Interface mutations in a minibinder against a gammaproteobacterial carrier domain

The target, a carrier domain-containing protein from Gammaproteobacteria, is represented by this sequence: MDDLLEQQLKQLLIRECDKEDDIDWQSIADDEPLFGAKSRVQMDSLDALQVSLALQQHYGVRIEGAKDGRKILASIADIAAFIRSQQ

The starting design is a minibinder of 94 residues: SIIERRERRIDRLKDHLREELSKFKDAEELEERFRDLKDLFGDVLEEEIEEIIEEHEDDEEILKEEVQEILNLFWRVMKSMFDVFEERIEELER

Structure prediction before any mutation:
Amino acid sequence: MDDLLEQQLKQLLIRECDKEDDIDWQSIADDEPLFGAKSRVQMDSLDALQVSLALQQHYGVRIEGAKDGRKILASIADIAAFIRSQQ
Amino acid sequence: SIIERRERRIDRLKDHLREELSKFKDAEELEERFRDLKDLFGDVLEEEIEEIIEEHEDDEEILKEEVQEILNLFWRVMKSMFDVFEERIEELER
């Protein structure tokens, strides 16, 4: 189901979005939406910045180009796919 | 409080930015990075605004309050990022 990258990303996400007291990272599904009213995480624009900086710090990847950032950050699976595409 | 939490989150952003930008060696790279972060922030923020408008189109008072909060966040974050980038540019110019 999950491999090491997705597990690491869930922990990173919860830490960077300051959700450690609200959400068990193990309960996050890979395809669960991270934005929007139906999301438990409900990532906002400041969270997106924090996550993008953490992705550079831990994986050496940068979200570049207009209008793709929200799609890249849409779920753990999307973030993992982005990272793998850059390695 | 909500304001205190927001300020802590912004302070954390500034610290992370300073750490990343310390590795940049010229202003052109800094300008490109600022543009990318601004674009990401704007992309997500635009979608947030669209969702709020759709959710509250029939309740003008709630809509105004939600938009005010987004504008406050926008200004605080943009100023904070700008200040950190300016700091680094000035360091490189010395």

The site centres on a target helix that exposes Leu46, Leu49 and Leu53 alongside the polar Ser45 and Gln50. Around it lie the target's Phe35 and charged residues including Glu16, Asp18, Asp44, Asp47, Arg62, Glu64 and Arg70. The binder meets this surface mainly through its first two helices. Every structure and binding effect described here is predicted by computation, not measured. Each mutant is made from and compared with the template, the best design so far, and its mutations are retained only if it improves on that design.

The first mutant is R9F/V44F. In helix 1 of the binder, Arg9 forms salt bridges with target Asp44 and Asp47, while Val44 in helix 2 rests against target Phe35 and Ser45. Predicted affinity falls. Phe9 touches target Cys17, Asp18 and Leu46, and Phe44 reaches further, to target Leu49 and Leu73 among others. The added packing may not repay the lost salt bridges.

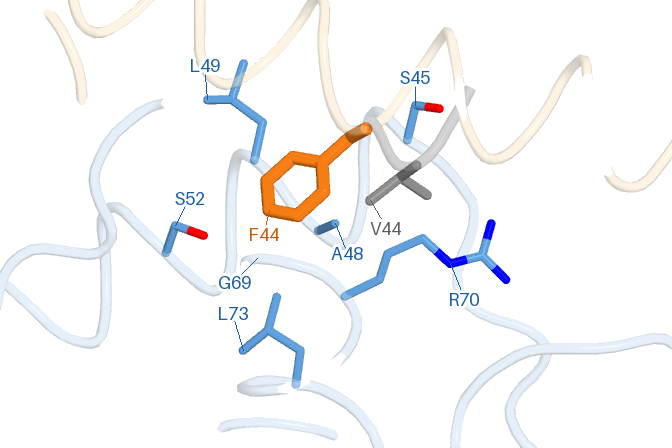
V44F among target Ser45, Leu49, Arg70 and Leu73, with the old side chain gray, the new one orange and target residues blue. Dashes in these pictures mark polar contacts in a single prediction; the text counts only contacts that most of the models share.

L13K/E48I replaces Leu13, which lies against target Leu46, Leu49 and Gln50, and Glu48, which hydrogen-bonds to the backbone of target Ser45. Predicted affinity falls steeply, and the complex cannot be modelled reliably. Burying a charged lysine among leucines is a plausible cause.

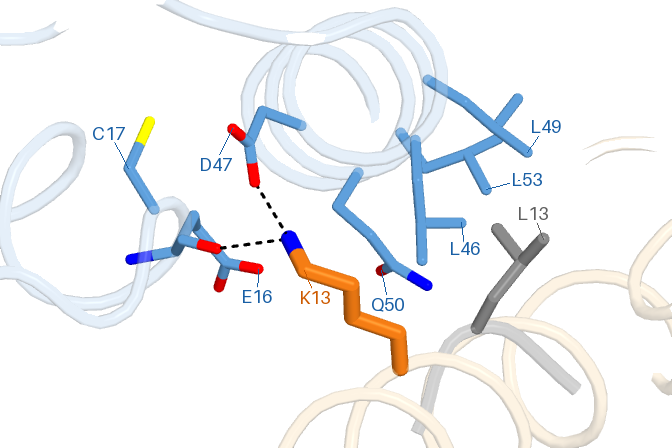
L13K near target Leu46, Leu49, Gln50 and Leu53.

In F41S/V44Q, both mutations lie in helix 2, where Phe41 covers target Ser45 and Leu49 and Val44 meets target Phe35 and Ser45. The result is a large fall in predicted affinity. No dependable binding arrangement emerges, probably because two polar side chains strip much of the hydrophobic surface from this helix.

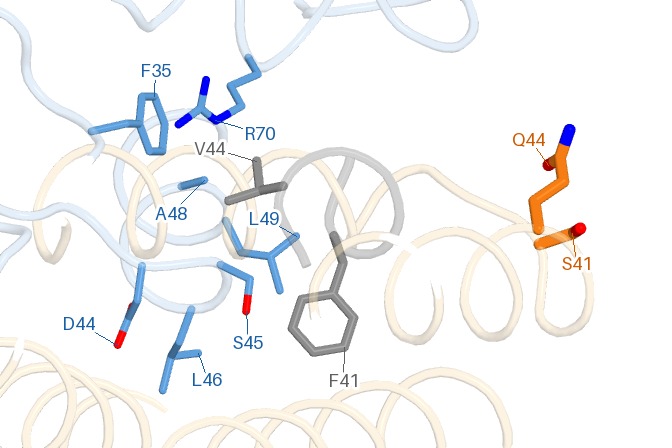
F41S/V44Q laid onto the template's pose, beside target Phe35, Ser45 and Leu49.

I10F/E51L alters Ile10, which grazes target Leu46, and Glu51, which forms a salt bridge with target Arg70. Here predicted affinity falls. Phe10 makes fuller contact with that leucine, but Leu51 only brushes the arginine, and binder His16 and Asp43 lose hydrogen bonds. These polar losses may outweigh the extra packing.

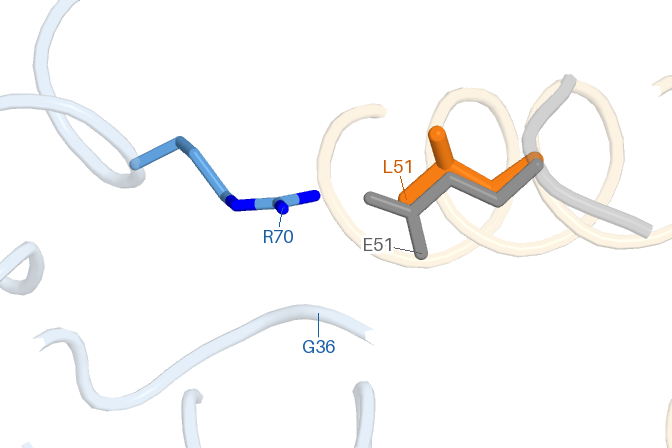
E51L beside target Gly36 and Arg70.

L13F/L17Q changes two leucines in helix 1: Leu13, against target Leu46, Leu49 and Gln50, and Leu17, against target Leu53. Predicted affinity is about the same. Phe13 keeps the old contacts and extends to target Leu53, which Gln17 scarcely reaches, so the larger ring may compensate for its neighbour.

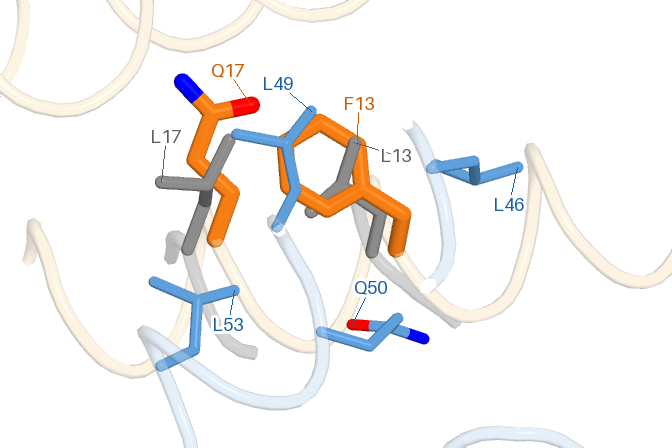
L13F/L17Q with target Leu46, Leu49, Gln50 and Leu53.

R9Q/L17F substitutes Arg9, the partner of target Asp44 and Asp47, together with Leu17, next to target Leu53. A fall in predicted affinity follows. Phe17 finds no new partner, and Gln9 retains only its packing against target Leu46. As with R9F, the loss of a positive charge beside two aspartates is a likely cost.

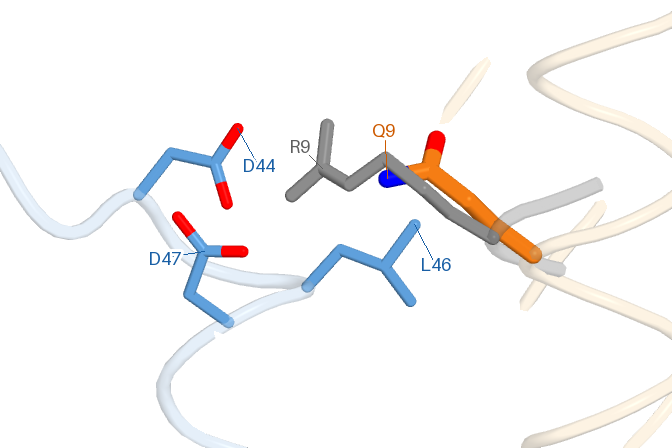
R9Q beside target Asp44, Leu46 and Asp47.

E47V/E51A exchanges two helix 2 glutamates that contact target Arg70, Glu47 by packing and Glu51 by a salt bridge. Predicted affinity holds roughly steady. Ala51 leaves the interface, while Val47 touches both target Phe35 and Arg70. Either the salt bridge contributes little or the new packing offsets its loss.

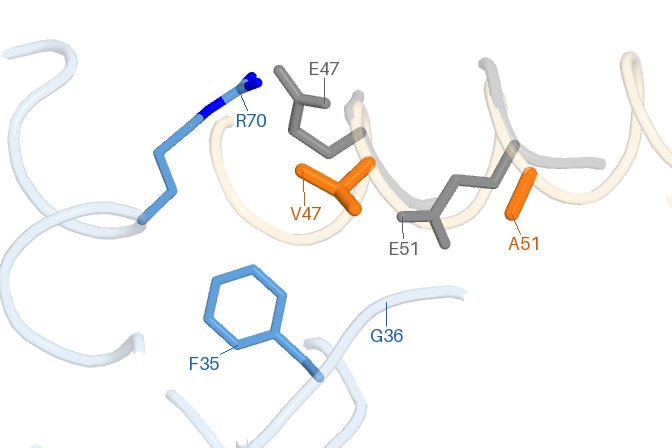
E47V/E51A with target Phe35, Gly36 and Arg70.

R9A/L40D replaces Arg9, paired with the two target aspartates, and Leu40 of helix 2, which sits against target Leu49 and Gly69. Predicted affinity falls sharply, leaving the binder's placement uncertain. Alanine cannot form the salt bridges, and aspartate brings charge into a nonpolar contact, so both may contribute.

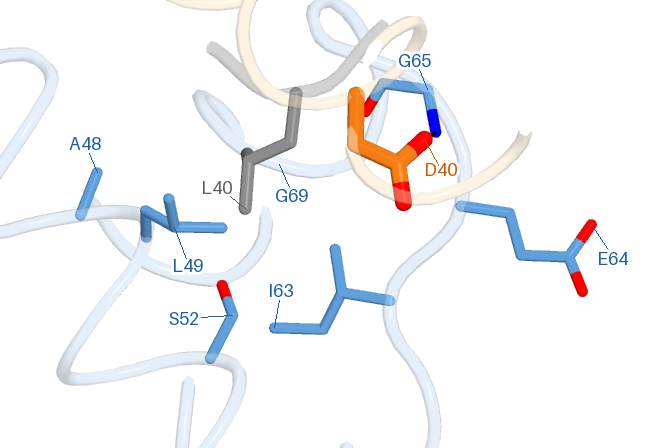
L40D among target Ala48, Leu49, Ile63 and Gly69.

In R12K/F41H, the outgoing Arg12 hydrogen-bonds to the backbone of target Glu16, and Phe41 lies over target Ser45 and Leu49. Predicted affinity rises, and this mutant becomes the template. Lys12 forms a salt bridge with target Glu16, while His41 preserves the ring's packing and adds a hydrogen bond to target Ser45. Histidine seems suited to this partly polar spot, although the gain cannot be assigned to either mutation alone.

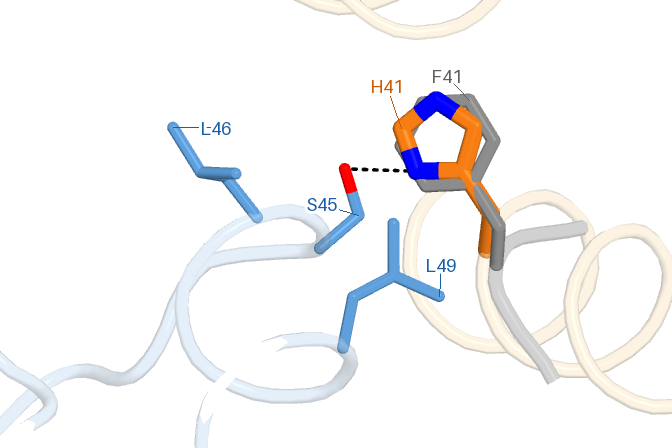
F41H beside target Ser45, Leu46 and Leu49.

K38L/E47M changes Lys38, which has no lasting target contact, and Glu47, which now forms a salt bridge with target Arg70. There is little change in predicted affinity. Leu38 stays off the interface, and Met47 lies against target Phe35 and Arg70, apparently trading charge pairing for packing of similar value.

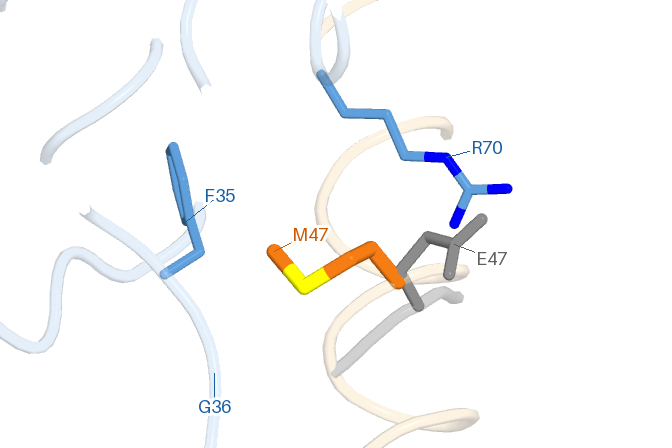
E47M with target Phe35, Gly36 and Arg70.

V44E/E47Q alters Val44, near target Phe35 and Ser45, and Glu47, paired with target Arg70. Predicted affinity falls a long way, and no trustworthy complex is obtained. Since other mutants tolerate uncharged residues at position 47, the likelier cause is a carboxylate buried at position 44.

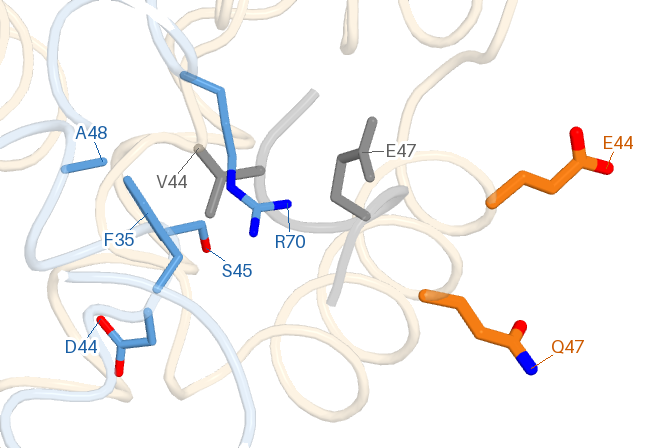
V44E/E47Q laid onto the template's pose, near target Phe35, Ser45 and Arg70.

L17A/L40K replaces Leu17, now only grazing target Leu53, and Leu40, against target Leu49 and Gly69. The fall in predicted affinity is large, with no reliable geometry to inspect. Mutants carrying either charge at position 40 have now fared badly, which suggests a need for a hydrophobic side chain there.

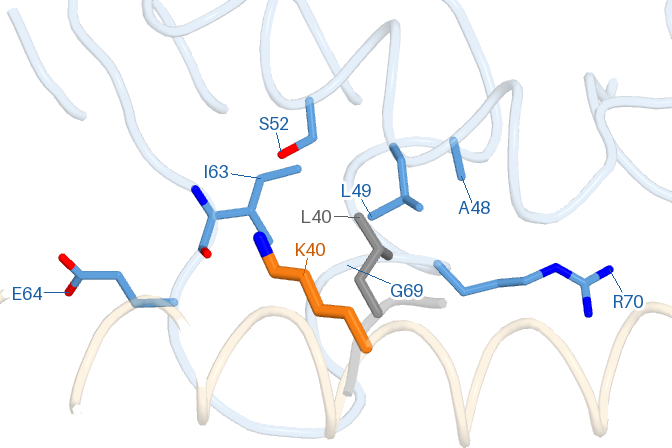
L40K laid onto the template's pose, among target Leu49, Ile63, Gly69 and Arg70.

H16N/D36E changes His16 in helix 1, which contacts target Leu53, and Asp36 in helix 2, which contacts target Glu64. Predicted affinity rises, so both mutations join the template. Asn16 hydrogen-bonds to target Gln50, and Glu36 forms a salt bridge with target Arg62 while remaining near the like-charged target Glu64. Elsewhere, binder Glu20 loses its bridge to that arginine, and binder Lys12 shifts its own to target Asp18. The amide's hydrogen bond and glutamate's longer reach could both help.

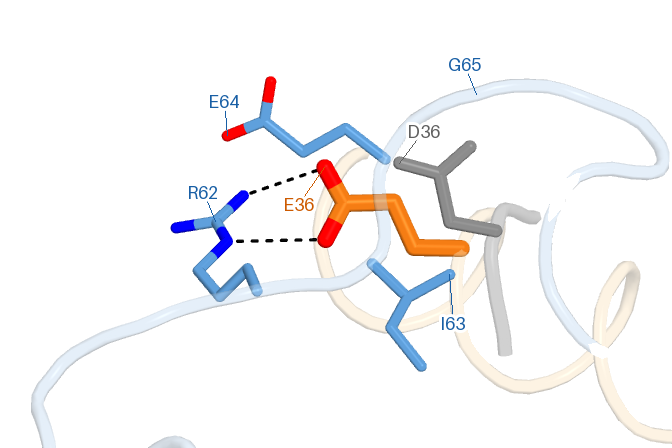
D36E beside target Arg62, Ile63 and Glu64.

F24Y/R35L concerns two marginal contacts, loop residue Phe24 with target Arg62 and helix 2 residue Arg35 with target Glu64. Predicted affinity hardly moves. Tyr24 hydrogen-bonds to target Arg62, and Leu35 has no persistent partner. A hydrogen bond at this edge may gain little in competition with water.

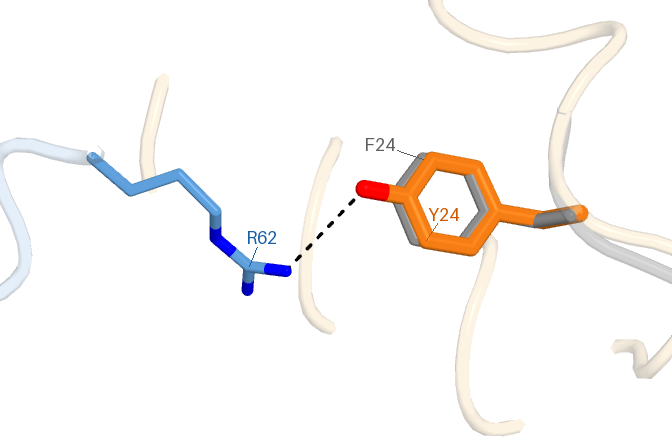
F24Y beside target Arg62.

E48Q/V77I substitutes Glu48, against target Asp44, and Val77 of helix 3, against target Leu46. The mutant roughly matches the template in predicted affinity. Gln48 loses its contact and Ile77 meets the same leucine, suggesting little benefit from the removed charge or the added bulk.

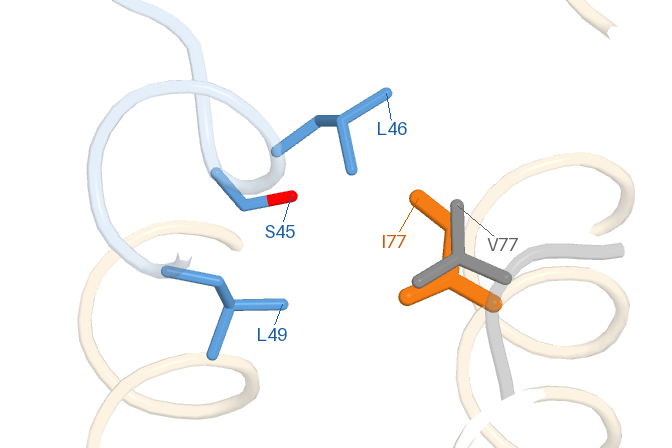
V77I near target Ser45, Leu46 and Leu49.

E51D/S80A shortens Glu51, a partner of target Arg70, and replaces Ser80, a helix 3 residue without a stable target contact. Predicted affinity is essentially unchanged. Asp51 keeps the salt bridge and Ala80 remains uninvolved, so the flexible arginine seems to accept either length of acid.

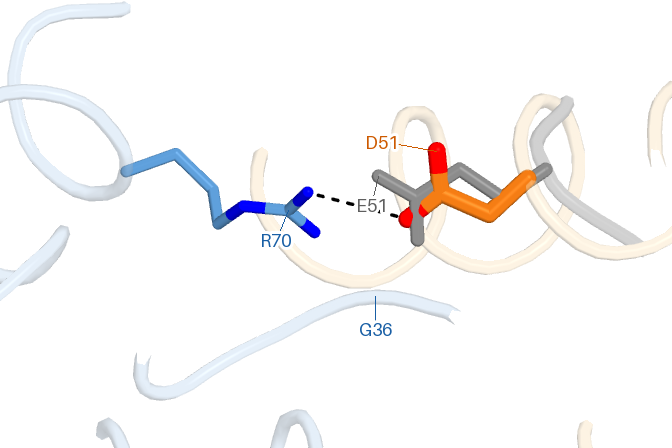
E51D beside target Gly36 and Arg70.

E48Q/E93S alters Glu48, next to target Asp44, and Glu93, which lies off the interface at the end of helix 3. Predicted affinity stays about level. Gln48 only skims target Arg70, and Ser93 gains no partner. Together with E48Q/V77I, this suggests that the charge at position 48 matters little.

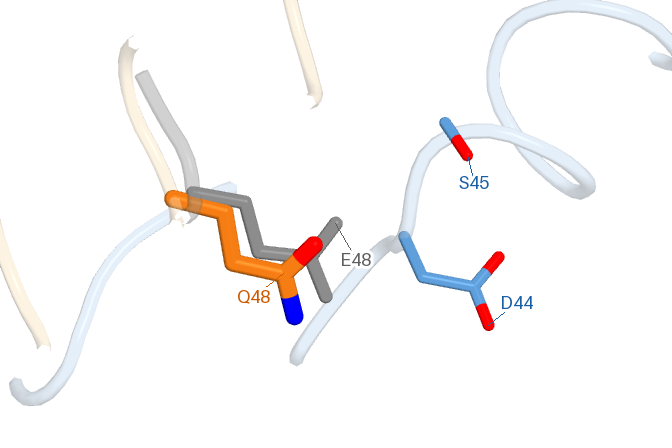
E48Q near target Asp44 and Ser45.

E20D/L37I changes Glu20 in helix 1, against target Leu53 and Gln56, and Leu37 in helix 2, against target Leu49 and Leu53. No clear shift in predicted affinity results. Both new residues touch only target Leu53. Closer packing by binder Leu17 and Phe24 may make up the difference.

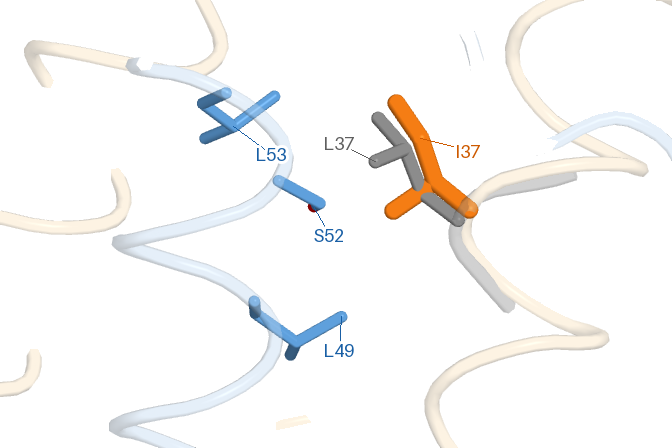
L37I with target Leu49, Ser52 and Leu53.

E20D/E36M replaces Glu20, on target Leu53 and Gln56, and Glu36, between target Arg62 and Glu64. Predicted affinity remains much the same. Asp20 keeps only the leucine contact, and Met36 rests against target Glu64 without the salt bridge. Removing an attraction and a repulsion together may leave little net effect.

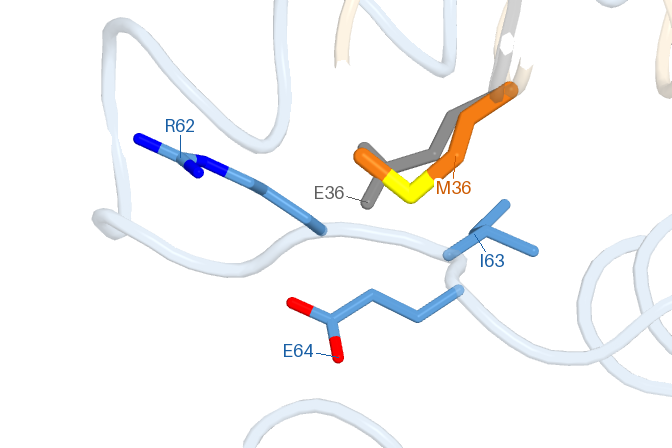
E36M beside target Arg62, Ile63 and Glu64.

The best design overall carries R12K/H16N/D36E/F41H and has higher predicted affinity than the starting design, with a confidently modelled interface. Its sequence is: SIIERRERRIDKLKDNLREELSKFKDAEELEERFRELKDLHGDVLEEEIEEIIEEHEDDEEILKEEVQEILNLFWRVMKSMFDVFEERIEELER

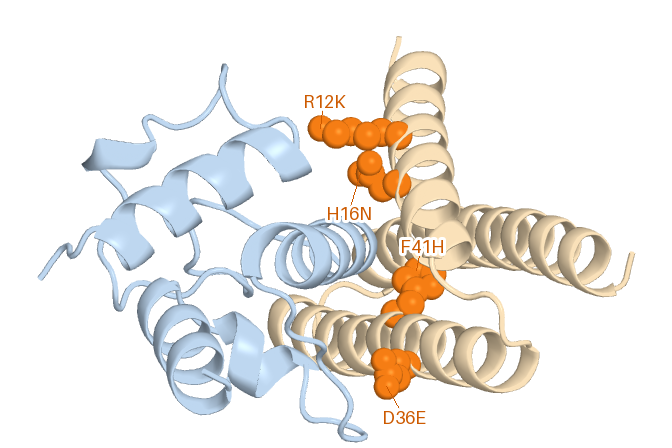
The final complex, with the target pale blue, the binder pale orange and the side chains of R12K/H16N/D36E/F41H as orange spheres.

Against this target, the predictions favor a hydrophobic centre in which binder Leu13, Leu37 and Leu40 cover the target's exposed leucines, supported by binder Val77 and Met81, while a compact Val44 fits beside target Phe35 and Ser45. Phenylalanine appears acceptable at position 13 and isoleucine at 37. The predictions disfavor lysine at 13, either charge at 40, and polar or bulky residues at 44. Because all mutations came in pairs, these assignments remain inferences.

Around that centre, the predictions favor Arg9 opposite target Asp44 and Asp47, since every mutant lacking it fares worse. They also favor Lys12 near the target's acidic residues combined with a hydrogen-bonding ring, His41, at target Ser45, and the amide of Asn16 at target Gln50 combined with the long acid Glu36 at target Arg62. Peripheral binder positions 47, 48 and 51 accept several kinds of side chain, and none of the mutants that vary them brings a clear predicted gain.